The target is a periplasmic molybdate-binding protein from the TACK group.

Target sequence: MGLIASREVELIVRAVGKCYLSCPHCNWNEEIREAYLRESSLELLLDILIGEGYKPEVYFSCPDPLLHPSLSSLISAPIERGLKSTVLVPARTRSDRKAWESLLNASRIFIFSSSIRDLRGSKEFLKFLISNGSDLKLMFLRGSKDDLNQILEFARDMGLELWVAPPLFRIPKVEGLDENLELGKQVAKFMGIYDVRIAFKGDFPFKIIEGPRCEIGCKLLYLDPEGRLGRCPFNAMDQLNSPPLEAIRILDESCERGEGRKFELVPSIKLITGNGEEIYERDLELLSLIEELGSLSQAARTIGATPSSIFKRIRRMEGVLGLRLITSSRGGYLRGGVRLTPECEGLVRRYRELKVSIINRYRLSLMEKLDG

Starting binder sequence: GLDFNDVYFHFIMTFNGKEFPLYYIPLDDEENDEEYIELAEEYVSVFFDYIFENGDDATEDDFKEYADDYFANR

The two are predicted to dock like this:
Amino acid sequence: MGLIASREVELIVRAVGKCYLSCPHCNWNEEIREAYLRESSLELLLDILIGEGYKPEVYFSCPDPLLHPSLSSLISAPIERGLKSTVLVPARTRSDRKAWESLLNASRIFIFSSSIRDLRGSKEFLKFLISNGSDLKLMFLRGSKDDLNQILEFARDMGLELWVAPPLFRIPKVEGLDENLELGKQVAKFMGIYDVRIAFKGDFPFKIIEGPRCEIGCKLLYLDPEGRLGRCPFNAMDQLNSPPLEAIRILDESCERGEGRKFELVPSIKLITGNGEEIYERDLELLSLIEELGSLSQAARTIGATPSSIFKRIRRMEGVLGLRLITSSRGGYLRGGVRLTPECEGLVRRYRELKVSIINRYRLSLMEKLDG
Amino acid sequence: GLDFNDVYFHFIMTFNGKEFPLYYIPLDDEENDEEYIELAEEYVSVFFDYIFENGDDATEDDFKEYADDYFANR
Repeated sequence: MGLIASREVELIVRAVGKCYLSCPHCNWNEEIREAYLRESSLELLLDILIGEGYKPEVYFSCPDPLLHPSLSSLISAPIERGLKSTVLVPARTRSDRKAWESLLNASRIFIFSSSIRDLRGSKEFLKFLISNGSDLKLMFLRGSKDDLNQILEFARDMGLELWVAPPLFRIPKVEGLDENLELGKQVAKFMGIYDVRIAFKGDFPFKIIEGPRCEIGCKLLYLDPEGRLGRCPFNAMDQLNSPPLEAIRILDESCERGEGRKFELVPSIKLITGNGEEIYERDLELLSLIEELGSLSQAARTIGATPSSIFKRIRRMEGVLGLRLITSSRGGYLRGGVRLTPECEGLVRRYRELKVSIINRYRLSLMEKLDG
Repeated sequence: GLDFNDVYFHFIMTFNGKEFPLYYIPLDDEENDEEYIELAEEYVSVFFDYIFENGDDATEDDFKEYADDYFANR
């Protein structure tokens, strides 16, 4: 048998410390001292990850990696180790033709933009990469809907594959892309679906990428230009002082920095009367617990409450429903067993059966909407 | 004896902390639960269509109007 699967990790490498661009979607908010990532820092990290059984997916990202004087060597480091090097370059790159040659060893190149104007201005660069046989794709980072439509036409005319919403980045706010599509991606992440969808503009296919959930479990590492390691480029500022030797510790720890990016969709069931009086799901669950335990005192201990507070909740429910929900065996609820009345037993059984049925239907309906 | 003829299970979907009441299942009509569950599935489908269109701008009142329009015109 032996080792039959490598452990997956996405490694985001920001090789250049200073950016001359002012992209509207940029999450790069720290002015880093003029710095260029040393090859030795990347090589050390790759060797640590491979030695622990990981197979890194390596992405060279913004700031513009073409500004690195040794980008070709950086790209080669994963390739020499049997990995792929993907490079993300802004359409607004102001590098020259000599710098462009460093991309020719890349396994895959994405030219990213939120603006058709930038792409039209980059035609000479795009043609250089095409003529040299590069695996070249366009990537639309959330912009206006008008720009998306024009970029779709541009990609068709240039014969280039288009990808929308890259999996490497969570852009907190982006104008232009349909908000419903954005929500659909968040819902897919909640369902644990991480997939690439194919969509069409007329006969032209393009891909929509669903990225990993921010609340993660994700195996993501961020390497900055000074050789510092963090978990996530969006929320990794406090972790940017870790050396590459800490990579395994970081991957084993839970991420606490995704707060507010989580998608939460919670079904619940309550009872309501014609008068609008309510019995909440937590009260129905309490009845189910009492049925299981046969004792108010034990139910109280289980949920960290007092027997008298539980009794008051039950009396309130009895008032709302106009019927008895429990009986005691002798003289008091704390001295003997407690049983649900037959009416209450029926209520609790039906509640549990409906809850299970509805949850299954909700999950199936959501999956159908996402799969189309 | 008492009966359940004015009591309902009320199914609620909470999206990012906002509650969206979807549908009711009568307590006194258990024999038709399968039909109520099928209607509930259609409400859930309509809810997802609404959420996909409206995202964080979604509100209970707008959803109620959206759903009423759907069921009036299906």

All structures, and all verdicts on whether a mutation strengthened, weakened or maintained binding, were computed rather than measured.

The first variant changed the binder's glutamate 30 to aspartate, and predicted affinity stayed about the same. Glu30, in a loop, had formed a salt bridge with target Arg349 and rested against Arg350, close to the like charge of target Glu353. The shorter Asp30 kept only the contact with Arg350. Losing an attraction and a repulsion together may have evened out. The starting design remained the parent, the best design so far and the basis for the next comparison.

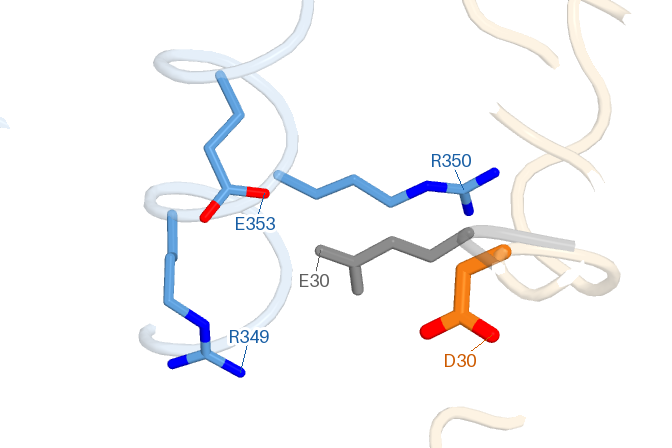
Glutamate 30 to aspartate, with the old side chain in gray, the new one in orange, and target Arg349, Arg350 and Glu353 in blue. In every panel, a dashed line is a polar contact in that particular model; the text follows the consensus of the predictions, so the two can differ.

Mutating phenylalanine 11 to tryptophan together with isoleucine 25 to lysine gave a far poorer predicted binder. In the parent, Phe11 on the first strand lay against target Pro267, Ile269 and Ile358, while Ile25 on the second strand touched target Leu354. The variant could not be placed reliably on the target, so its contacts are unknown. A bulkier ring may have crowded this hydrophobic patch, or a charged lysine may have suited it badly, but the two effects could not be separated.

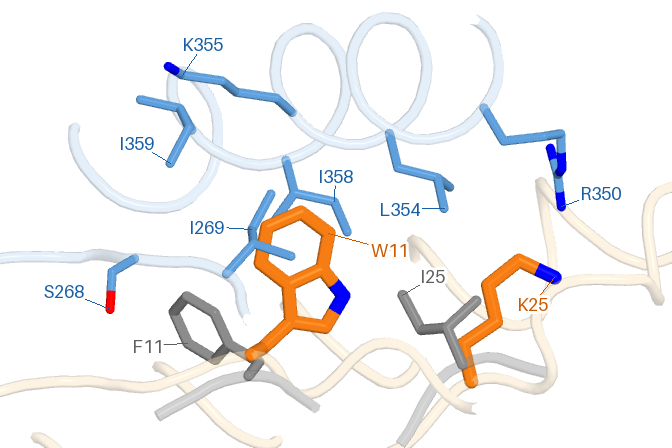
Phenylalanine 11 to tryptophan and isoleucine 25 to lysine, with target residues including Ile269, Leu354 and Ile358.

With phenylalanine 4 changed to leucine, the modelled interface was about as good as the parent's. Phe4, in the binder's N-terminal loop, had leaned on target Leu323, whereas Leu4 only grazed Leu321 and Leu323. The ring's contact therefore seemed to contribute little, and the parent was kept.

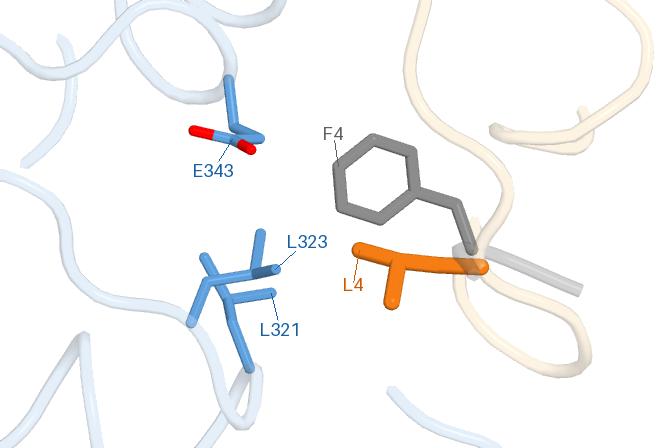
Phenylalanine 4 to leucine, beside target Leu321, Leu323 and Glu343.

The mutation of phenylalanine 15 to proline decreased predicted affinity. Phe15, at the end of the binder's first strand, had contacted target Phe263. Pro15 still did so and also reached target Leu265, but neighbouring binder Asn16 lost its backbone hydrogen bond with target Glu264. Proline restricts the backbone and is often a poor fit in strands, so it probably disturbed the pairing of the two chains at this end.

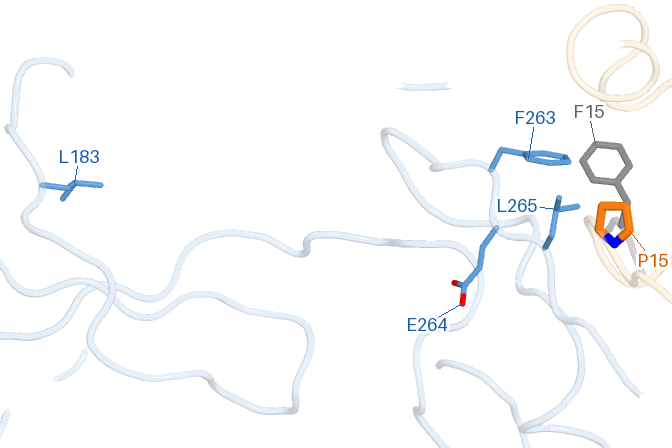
Phenylalanine 15 to proline, with target Leu183, Phe263, Glu264 and Leu265.

When phenylalanine 11 to arginine was combined with leucine 27 to valine, the modelled interface deteriorated sharply. Binder Phe11 had occupied a nonpolar patch, and Leu27, in a loop, had touched target Leu347 while its backbone hydrogen-bonded to target Arg350. No dependable arrangement of the complex emerged for the variant. Burying arginine's charge among hydrophobic side chains is a plausible cause, although the shorter side chain at position 27 may have contributed.

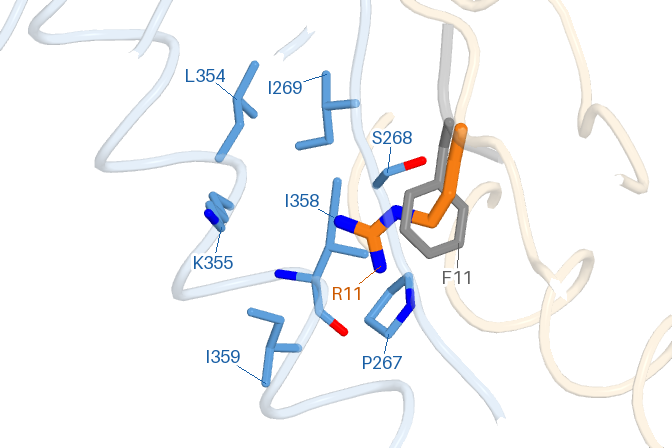
Phenylalanine 11 to arginine, with the variant superimposed on the parent's pose near target Pro267, Ile269, Leu354 and Ile358.

Changing glutamate 30 to glutamine made no appreciable difference to predicted affinity, and the parent stayed. The neutral Gln30 still lay against target Arg350, without the salt bridge to Arg349 or the repulsion from Glu353. As with aspartate, the salt bridge appeared dispensable.

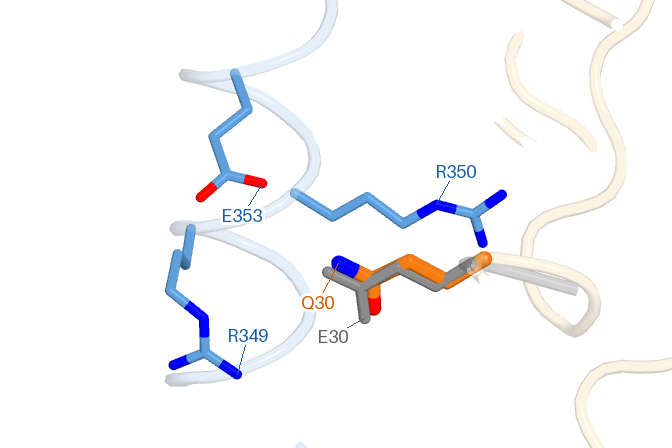
Glutamate 30 to glutamine, near target Arg349, Arg350 and Glu353.

A variant carrying phenylalanine 9 to glutamine and histidine 10 to aspartate was a much poorer predicted binder. On the parent's first strand, Phe9 sat among target Ile269, Leu271, Leu347, Arg350, Tyr351 and Leu354. Binder His10 paired its backbone with target Lys270 and rested against Lys270 and Ile272. The variant had no trustworthy placement on the target. Replacing a well-buried ring with a polar amide probably cost much, but the aspartate's share is unknown.

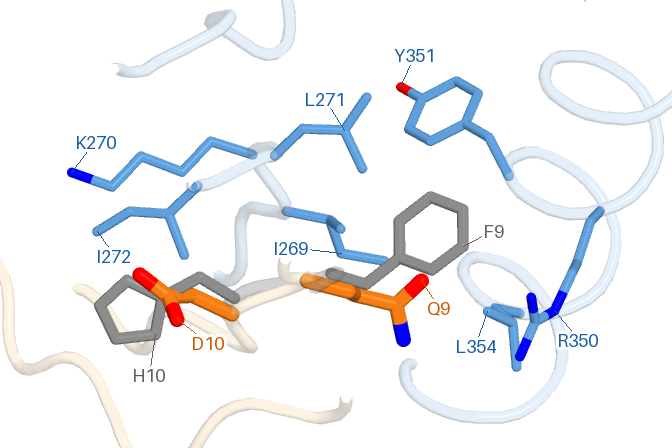
Phenylalanine 9 to glutamine and histidine 10 to aspartate, overlaid on the parent's pose with target residues including Lys270, Leu271, Ile272 and Tyr351.

Asparagine 16 to histidine left predicted affinity essentially unchanged. In the loop after the binder's first strand, Asn16 had made both backbone and side-chain hydrogen bonds to the backbone of target Glu264. His16 preserved the backbone pairing, lay against Glu264 and hydrogen-bonded to the backbone of target Lys262. Elsewhere, binder Ile37 gained contact with target Ile358. One side-chain hydrogen bond seemed to substitute for another, and the mutation was not carried forward.

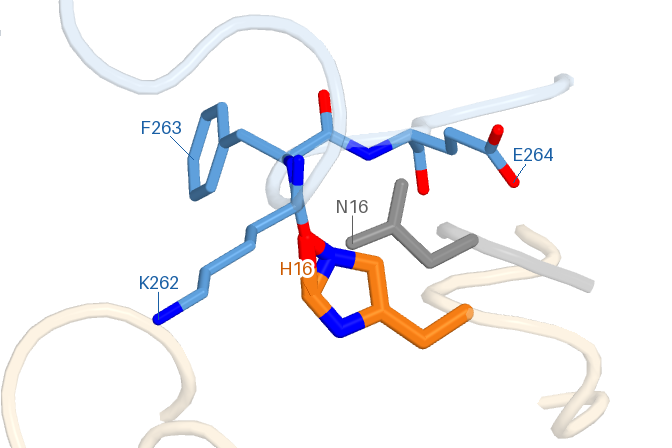
Asparagine 16 to histidine, alongside target Lys262, Phe263 and Glu264.

On changing phenylalanine 4 to proline, predicted affinity increased, and this variant became the parent. The ring's contact with target Leu323 disappeared, Pro4 merely brushed target Gly274 and Asn275, and binder Leu27 lost its contact with target Leu347. These contacts do not explain the gain. Since leucine at position 4 had been neutral, proline's stiffening of the loop ahead of the first strand is one possible reason.

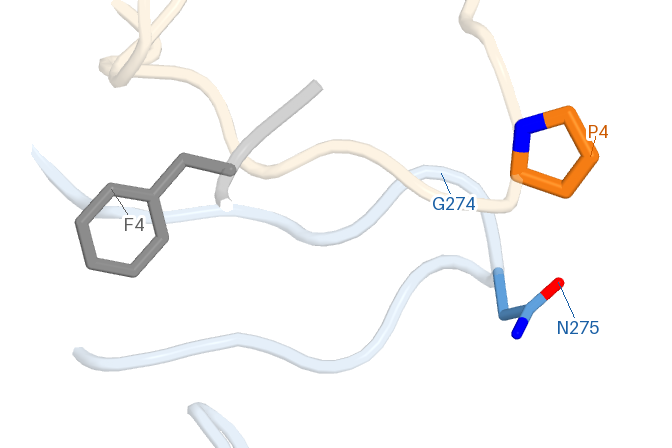
Phenylalanine 4 to proline, with the previous binder superimposed on the new pose near target Gly274 and Asn275.

Mutating glutamate 30 to arginine in this parent produced a poorer predicted binder. Glu30 had engaged target Arg349 and Arg350, but Arg30 made no lasting contact with the target. Aspartate and glutamine had both given up the salt bridge without penalty, so its loss alone was an unlikely cause. More probably, the two target arginines repelled the new positive charge, costing the contact with Arg350 that the other side chains had kept.

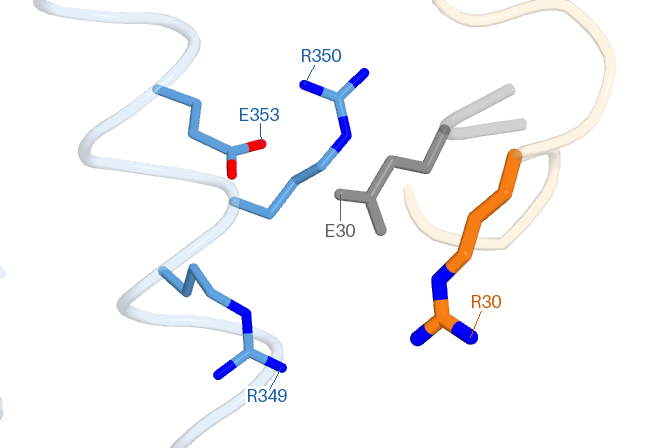
Glutamate 30 to arginine, with target Arg349, Arg350 and Glu353.

Histidine 10 to valine was then paired with glutamate 41 to arginine, and the modelled interface improved. Both mutations passed into the parent. Binder Val10 retained histidine's backbone pairing with target Lys270 and its contacts with Lys270 and Ile272, and valine's preference for strands may have steadied this segment. On the binder's first helix, Glu41 had formed a salt bridge with target Arg361. Arg41 instead lay along target Ser357 and Arg361 and hydrogen-bonded to the backbone of Ser357, while binder Ala40 gained contact with target Ile358. Either mutation, or both, could account for the improvement.

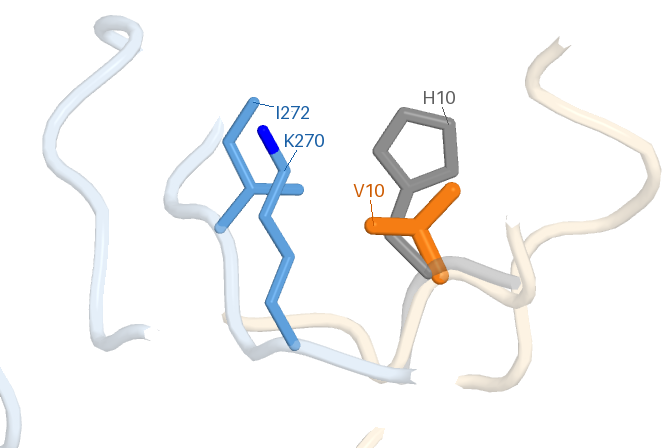
Histidine 10 to valine, next to target Lys270 and Ile272.

The combination of aspartate 6 to glycine and phenylalanine 11 to valine was a better predicted binder and replaced the parent. Gly6, in the loop just before the first strand, kept the backbone hydrogen bond with target Gly274, which binder Leu2 now also touched. Binder Val11 retained contact with target Ile358 but gave up Pro267 and Ile269. Elsewhere, binder Asn16 reached target Lys262, binder Val44 and Phe47 lost their packing against target Arg361 and Leu265 respectively, and binder Arg41 came near the like charge of Arg361.

These mixed changes offer no clear explanation. Glycine may have eased the turn into the strand, and a compact valine may have fitted where tryptophan or arginine could not. Position 11 was never mutated alone, however, so this remains an inference.

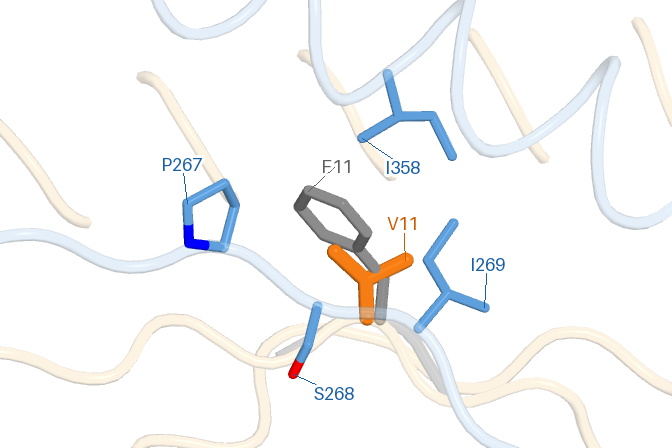
Phenylalanine 11 to valine, with target Pro267, Ser268, Ile269 and Ile358.

Changing phenylalanine 47 to leucine increased predicted affinity, and the mutation was retained. At this position on the binder's first helix, both side chains made only glancing contact with target Leu265. The differences lay elsewhere: binder Val11 gained contact with target Leu354, binder Leu27 regained target Leu347, and binder Glu30 formed its salt bridge with target Arg349 while moving clear of Glu353. Binder Asn16 and Ile37 lost contact with target Lys262 and Ser357, respectively. The smaller side chain may have acted indirectly, by letting the binder settle differently on the target.

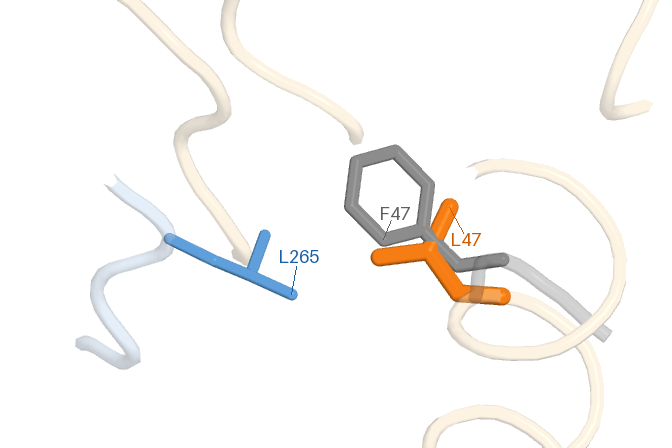
Phenylalanine 47 to leucine, near target Leu265.

That variant was the best overall and a far better predicted binder than the starting design. It carried phenylalanine 4 to proline, aspartate 6 to glycine, histidine 10 to valine, phenylalanine 11 to valine, glutamate 41 to arginine and phenylalanine 47 to leucine.

Final binder sequence: GLDPNGVYFVVIMTFNGKEFPLYYIPLDDEENDEEYIELAREYVSVLFDYIFENGDDATEDDFKEYADDYFANR

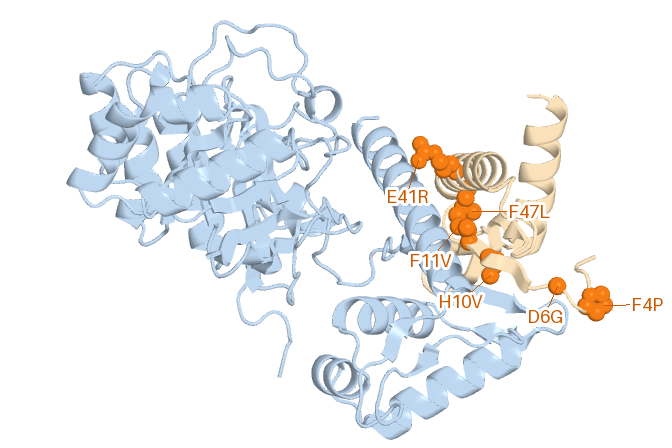
The whole final complex, with the target in pale blue, the binder in pale orange and the side chains that differ from the start as orange spheres.

For this target, the predictions favor a binder whose residues 6 to 16 pair backbone to backbone with the target from Gly274 to Glu264. Hydrophobic side chains support that pairing: an aromatic ring at binder position 9 among target Leu271, Leu347, Tyr351 and Leu354, compact valines at 10 and 11, and Met13 and Phe15 near target Leu265. In the final model, binder Ile25 and Ile37 covered target Leu354, and binder Phe48 lay among target Leu265, Tyr362 and Leu366. Binder Asp33, Asp49 and Asp56 formed salt bridges with target Arg350, Lys369 and Arg261, although no variant tested them.

Around this core, the predictions favor proline at binder position 4 and leucine at 47, along with glycine at 6 and arginine at 41, each of which was tested only in a pair. Position 30 tolerates an acidic side chain or a neutral amide. The predictions argue against arginine at 30 and proline at 15 and, on the evidence of paired mutations, against polar or charged side chains at 9, 11 and 25 or extra bulk at 11.